Mutating a minibinder against a DUF1579 domain-containing protein

A phenylalanine on a beta strand marked this site on the target, a DUF1579 domain-containing protein from Sphingomonadales. Its neighbours included a cluster of acidic side chains, several isoleucines and a lysine.

Target sequence: MINRVRKGIWLAAALVAVSGCAGRAEVRAGPPGAGCTDPVYRQLDFKIGEFKVTGIGGAPAGESKVEAVLGGCMLLEQWRGAISGYGRAHMFYDKSDRLWRLIFVTDDGETMYLSGQFEGSALVLTGENDIDSFVGLHRMSFSPLADGGNRQLWELSIDKGATWKVIHDGTYRRVVGR

Starting minibinder: MTKEELEKELKEMKKFLGDLVKSLDSTSDKKEKEKIFKEYAAKFYETNTPLGEYMAQELRKIRKKFRK

This is the structural model for those sequences.
């Protein structure tokens, strides 16, 4: 949660007489950034939108809302689980390392950090994590579906990627008109 | 999968989860509960069951209950 009150340059304190400017800091805003328009930044756009999510057998898993922010430099996901709680994901292309990254945080403090690349039409992300006591190397794959939805496959390896076990296989179906 | 195979897998899953809950209930120490849970999560990884996603979901529910 970032807002004009954050960071607070001490100069704001010098404006004691400005009762009508209570919310404005003395920090000068720089010009807006150029955003991210190169094709690599659009590779994950199939996740943008609102979706109802089901697991194997059509069981309800949750709801997802994804939007592009920061001029297309990042995708922000709001997750609401049918069994799990709420979560937020930041998904972005790290131009310095030339990798896609995902950071996920839940409303009970679980976290997941993943990085990777597209392999064909699917983004394949991996990382060592301890989430829900599934300790090991996690792999999460995102791919578009022909109907305009997408698929999220979540796998765990406890032998450094030699074998993988599926933990979740989610089907994202776009909410009509969204 | 046949009905008989599914029933066998469900029975095995219920026993596994039941044993976990019983073990968790044998202590009030949260650190010991975490150790017990991690041992069962490792055993789950080694199980070769078509119900894997469902077992993972049930394990997640159990963990959330005792961490509150």
């Amino acid at each position: 949660m970032i807002n004009r009150v954050r960071k607070g340059i001490w100069l704001a304190a010098a404006l004691v007489a400005v009762s009508g400017c209570a919310g404005r800091a003395e920090v000068r805003a720089g010009p807006p950034g150029a955003g991210c328009t190169d094709p690599v930044y659009r590779q994950l756009d199939f996740k943008i939108g609102e979706f109802k999510v089901t697991g194997i057998g059509g069981a309800p898993a949750g709801e997802s809302k994804v939007e592009a922010v920061l001029g297309g430099c990042m995708l922000l996901e709001q997750w609401r689980g049918a069994i799990s709680g709420y979560g937020r994901a930041h998904m972005f292309y790290d131009k310095s390392d030339r990798l896609w990254r995902l950071i996920f945080v839940t409303d009970d403090g679980e976290t997941m950090y993943l990085s990777g690349q597209f392999e064909g039409s699917a983004l394949v992300l991996t990382g060592e994590n301890d989430i829900d006591s599934f300790v090991g190397l996690h792999r999460m794959s995102f791919s578009p579906l022909a109907d305009g939805g997408n698929r999220q496959l979540w796998e765990l390896s406890i032998d450094k990627g030699a074998t993988w076990k599926v933990i979740h296989d989610g089907t994202y179906r776009r909410v009509v008109g969204r | 999968m046949t009905k008989e195979e599914l029933e066998k897998e469900l029975k095995e899953m219920k026993k596994f989860l039941g044993d976990l809950v019983k073990s968790l209930d044998s202590t009030s120490d949260k650190k010991e509960k975490e150790k017990i849970f991690k041992e069962y999560a490792a055993k789950f990884y080694e199980t070769n069951t078509p119900l894997g996603e469902y077992m993972a979901q049930e394990l997640r529910k159990i963990r959330k209950k005792f961490r509150k």

All structures and outcomes here were computed rather than measured, and experiments might show different effects on binding.

The 68-residue binder met that phenylalanine, target F134, with F44 from its second helix and A56 and R60 from its third. Each mutant was made from, and compared with, the best design up to that point, called the parent sequence.

1. The binder carrying E34Q, A41P, F44E and K64H was predicted to underperform the parent sequence. The mutant could not be placed reliably, so only the old contacts offered clues. Binder F44 had rested against target F134 and K165, E34 had hydrogen-bonded to target S133, and K64 had paired with target D108. A charge in place of the ring, or a proline within helix 2, could each have done harm.

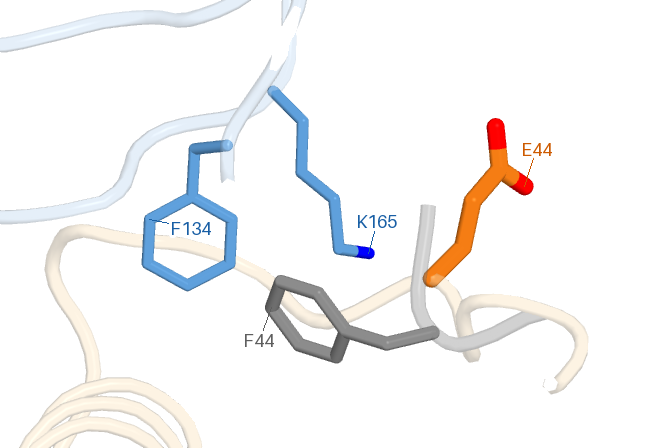
F44E laid onto the parent pose near target F134 and K165, with the old side chain gray, the new one orange and target residues blue. The close-ups each come from a single predicted structure, whose polar contacts are dashed; the text follows the consensus of the predictions, so the two can differ.

2. With F44D and E53S, the binder was expected to bind less tightly, and its position became uncertain. Binder E53 had lain against target I56 and H168 while hydrogen-bonding to the backbone of D169. Serine was probably too short for that job, and aspartate a poor partner for target F134, but the effects could not be separated.

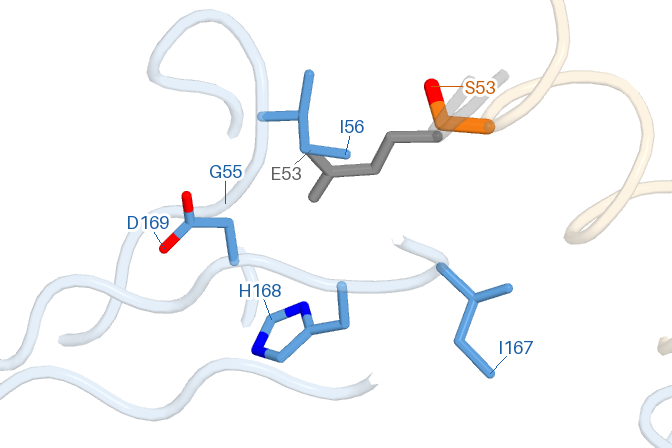
E53S near target I56, H168 and D169.

3. On introducing Y45L, R60N, K64L and R67K, modelled binding dropped, and no dependable arrangement emerged. Binder Y45 had covered target L156 and I158 and hydrogen-bonded to T163, while binder R60, K64 and R67 had formed salt bridges with target D132, D108 and E110, respectively. Withdrawing two positive charges from that acidic cluster may have contributed.

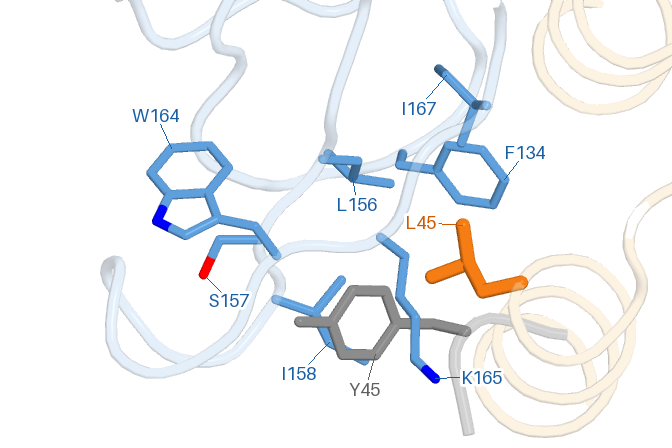
Y45L near target L156, I158 and K165.

4. The computed consequence of K38M and A56G was a loss of binding, with no clear placement on the target. Methionine could not reproduce the salt bridge from binder K38 to target D130. Glycine removed the methyl group that had nestled against target F134 and I167, and may also have loosened helix 3.

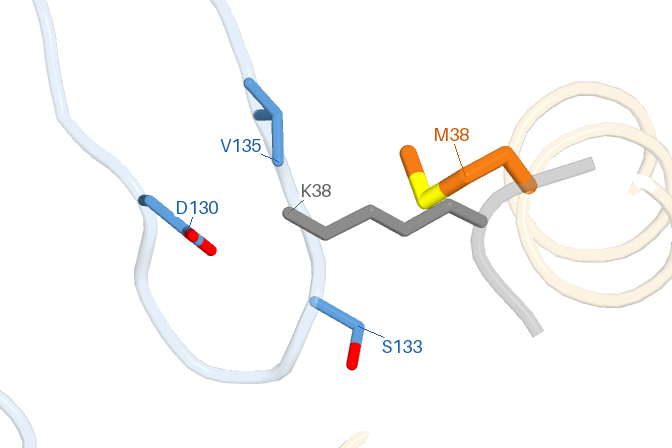
K38M near target D130, S133 and V135.

5. The mutant bearing F44Q and R60Y fell short of the parent sequence in predicted binding. Both original side chains had touched target F134, and the arginine had also paired with target D132. Glutamine offered less nonpolar surface and tyrosine brought a rigid ring, but without a trustworthy complex neither could be singled out.

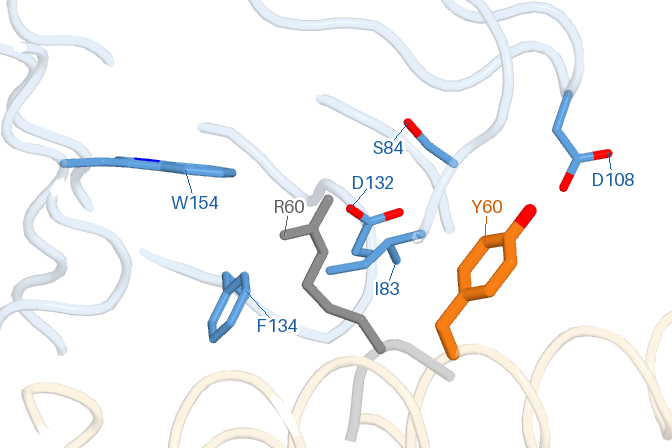
R60Y near target I83, D132, F134 and W154.

6. With T47S and R60I, the binder was expected to bind far more tightly. Binder S47 kept the backbone hydrogen bond to target K165. I60 gave up the salt bridge to target D132 but still touched it and F134, and now reached I83 and W154 too. Binder A41 and K38 also gained contacts with target F134 and V135, respectively. A branched hydrocarbon plausibly suited this largely nonpolar patch better than arginine, although neither mutation was tested alone. This became the parent sequence.

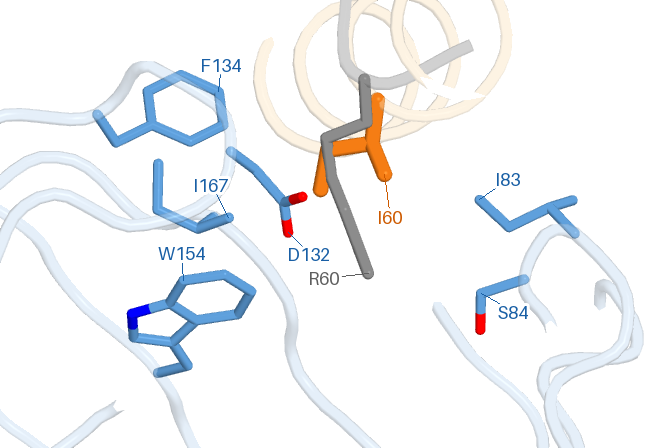
R60I near target I83, D132, F134 and W154.

7. After Y45A, modelled binding rose. The tyrosine's hydrogen bonds to target I158 and T163 disappeared, and alanine only grazed target L156, I158 and K165. In exchange, binder E46 met target I158, and binder F37 and A41 settled against target S133. Binder E34 lost its hydrogen bond to that serine but escaped the like charge of target D130. Removing the ring perhaps let helix 2 sit more comfortably. The mutation was carried forward.

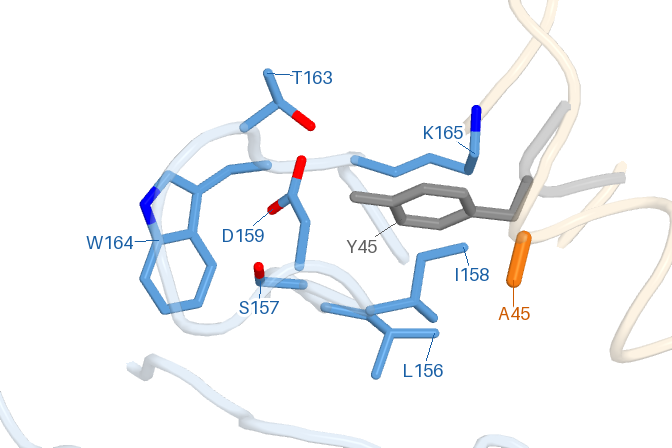
Y45A near target L156, I158, T163 and K165.

8. K3E made essentially no difference to computed binding. The position lay on binder helix 1, and neither lysine nor glutamate made lasting contact with the target, which was probably why reversing the charge mattered so little. K3 was retained.

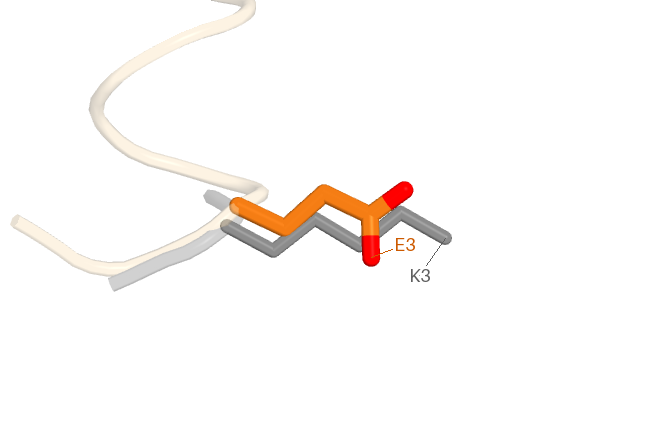
K3E, with no target residue close enough to be drawn.

9. The binder carrying E53M and I60Q was predicted to underperform the parent sequence by a wide margin. Binder E53 had hydrogen-bonded to the backbone of target I56 and D169; methionine lost both bonds and leaned on target A61, W154 and H168. Binder Q60 left target F134 and merely brushed E110 and S133. The whole binder shifted, bringing helix 1 against the target and breaking the salt bridge from its K38 to target D130. The new contacts apparently could not replace a polar anchor and a nonpolar one lost together.

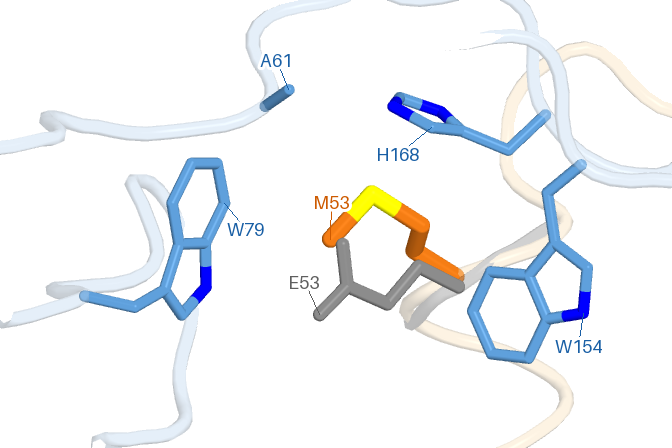
E53M near target A61, W154 and H168, with the old binder laid onto the new pose.

10. With R63K, the binder was expected to bind about as tightly as before. Lysine preserved the salt bridge to target E110 and the hydrogen bond to S133, and still touched D132, though it no longer paired with that charge. Either basic side chain seemed adequate here on helix 3, and the parent sequence stayed unchanged.

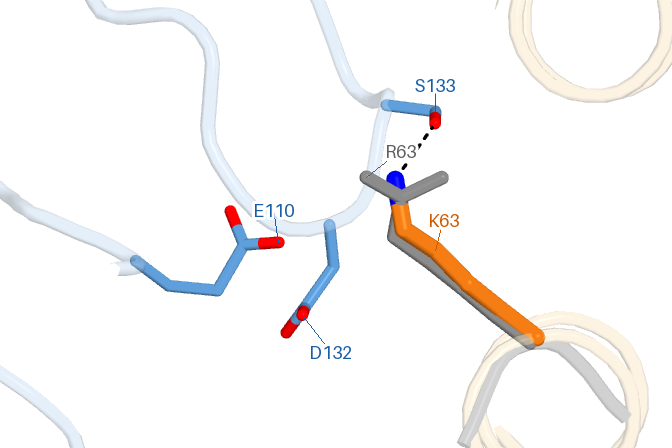
R63K near target E110, D132 and S133.

11. When F44Y, K61A, R63K and K64R were combined, modelled binding fell. Binder Y44 added contact with target I167 and a hydrogen bond to the backbone of V166, and binder A61 still touched target I83. However, R64 lacked the lysine's salt bridges to target D108 and D132, and binder K63 did not pair with D132 either. The thinner charge network was a plausible cause, though no mutant isolated it.

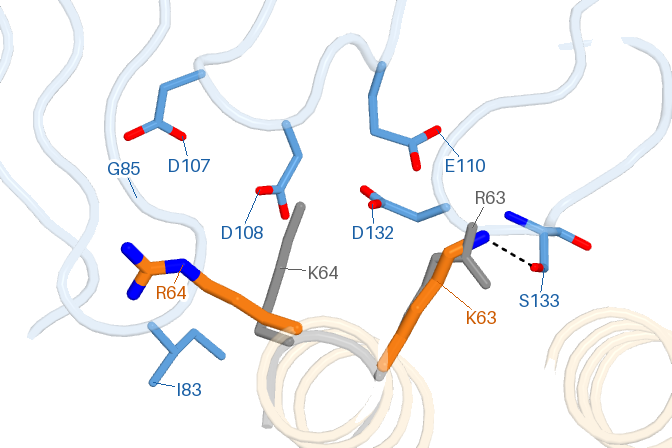
K64R and R63K near target D108, E110, D132 and S133.

12. The computed effect of E34D, F44M, R63E and R67M was weaker binding. Binder M44 retained the contacts with target F134 and K165, and D34 only skimmed target S133, as the glutamate had. E63, though, set a negative charge beside target E110 and D132, while M67 let go of target D108 and E110. Repulsion and lost salt bridges offered the simplest reading.

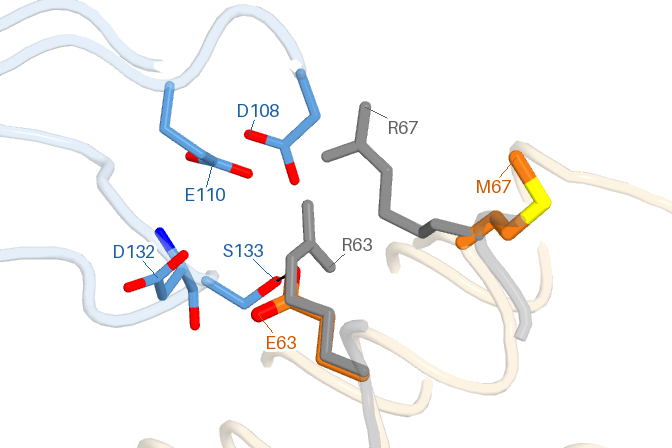
R63E and R67M near target D108, E110 and D132.

13. The mutant bearing S47Y, E53F, Q57W and K61W fell far behind the parent sequence in predicted binding and had no well-defined seat. Phenylalanine could not make the hydrogen bonds of binder E53, and tryptophan replaced a glutamine that had bonded to the backbone of target I167. Four new aromatic side chains may also have crowded the interface.

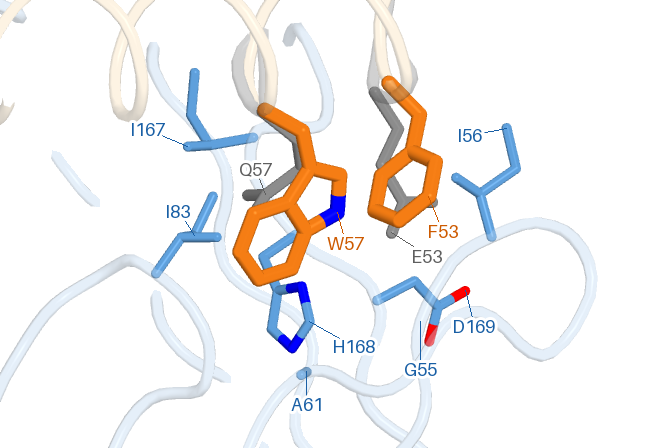
E53F and Q57W laid onto the parent pose near target I56, I167, H168 and D169.

14. With E53Q, Q57S, R63Q and K64E, the binder was expected to bind much less tightly, and its orientation was unresolved. Binder E53 and Q57 had both held the target's backbone, while R63 and K64 had engaged target D108, E110 and D132 between them. Helix 3 probably lost its hold in both places, with E64 adding repulsion.

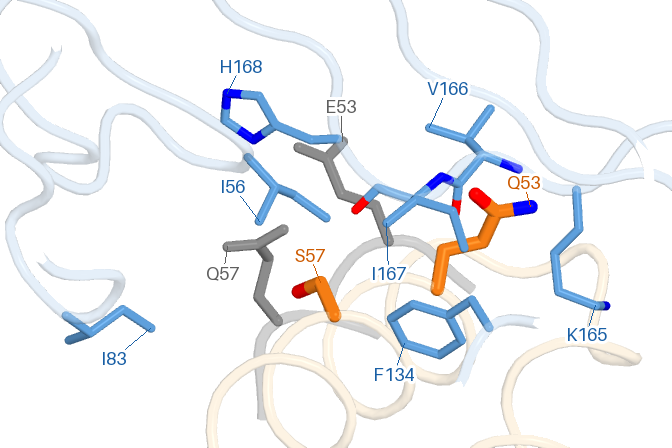
E53Q and Q57S laid onto the parent pose near target I56, I167 and H168.

15. On introducing L24V, A41S, E58G and R63K, modelled binding rose. Binder S41 stayed against target F134 and added a hydrogen bond to the backbone of S133. Binder positions 24 and 58 had no persistent contact before or after, and K63 behaved as it had alone, when it was about neutral. The serine was an attractive explanation, but indirect effects of L24V or E58G could not be excluded. All four mutations entered the parent sequence.

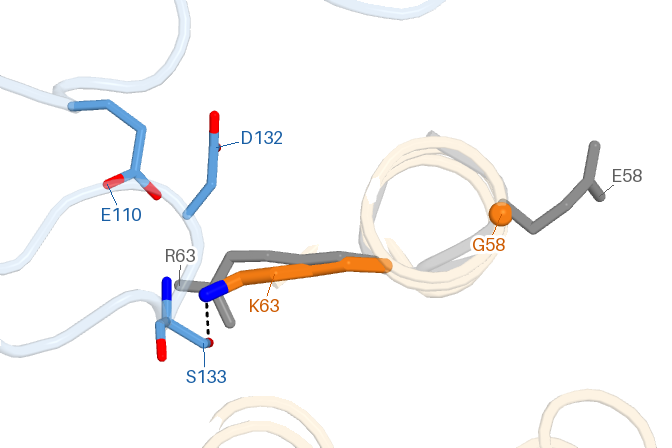
R63K and E58G, with target E110, D132 and S133.

16. The computed result of F37E, S41D, F44L and E53F was a large loss of binding, without a credible complex. Binder F37 and S41 had lain by target S133, so acids there may have been repelled by target D130 and D132. Leucine also replaced the ring facing target F134, K165 and I167, and binder position 53 again lost its hydrogen-bonding group.

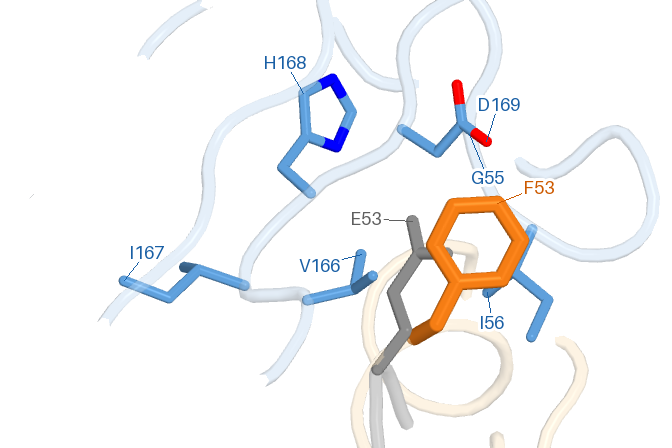
E53F laid onto the parent pose near target I56, V166, H168 and D169.

17. The binder carrying F37Y, A45L, Q57F and L59D was predicted to bind far more weakly than the parent sequence, and could not be positioned with confidence. Leucine added bulk where binder A45 now touched target I158, and F57 could not keep the glutamine's hydrogen bond to target I167. Binder F37 and L59 had made only glancing contacts, which explained little, although aspartate might have destabilized helix 3.

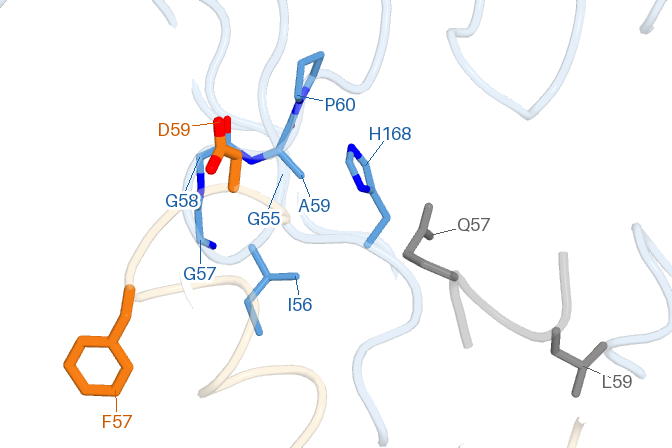
Q57F and L59D laid onto the parent pose, with target G55, I56, G57 and H168.

The best design overall was mutant 15, which carried L24V, A41S, Y45A, T47S, E58G, R60I and R63K. It was predicted to bind far better than the starting design, through a confidently modelled interface.

Final sequence: MTKEELEKELKEMKKFLGDLVKSVDSTSDKKEKEKIFKEYSAKFAESNTPLGEYMAQGLIKIKKKFRK

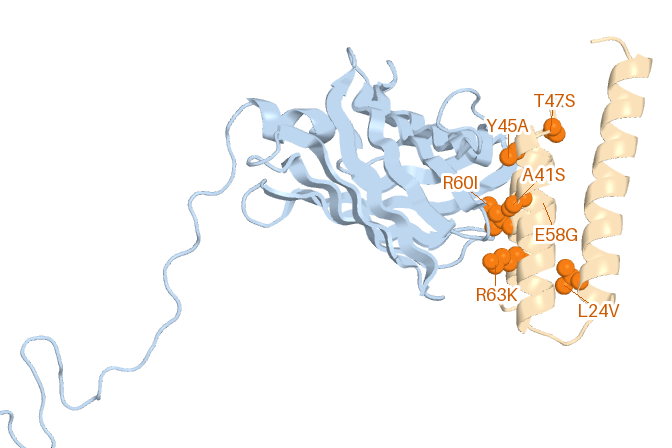
The final complex, with the target pale blue, the binder pale orange and side chains that differ from the start as orange spheres.

Taken together, the predictions favored a nonpolar collar around target F134, built from an aromatic ring at binder position 44, a small alanine at 56 and isoleucine at 60. Along helix 2 they favored alanine over tyrosine at 45 and accommodated a small hydrogen-bonding serine at 41. Binder E53, Q57 and the main chain at 47 supplied hydrogen bonds along the target strand from K165 to D169, with E53 also reaching target I56. Positive side chains at binder positions 38, 63 and 64 complemented target D108, E110, D130 and D132, and either lysine or arginine served at 63.

The predictions argued against acids facing that cluster or target F134, any tested replacement of binder E53 or Q57, and bulky aromatics along the contact face of helix 3. These cautions came from mutants with several changes at once, so they were firmer as patterns than as verdicts on single mutations.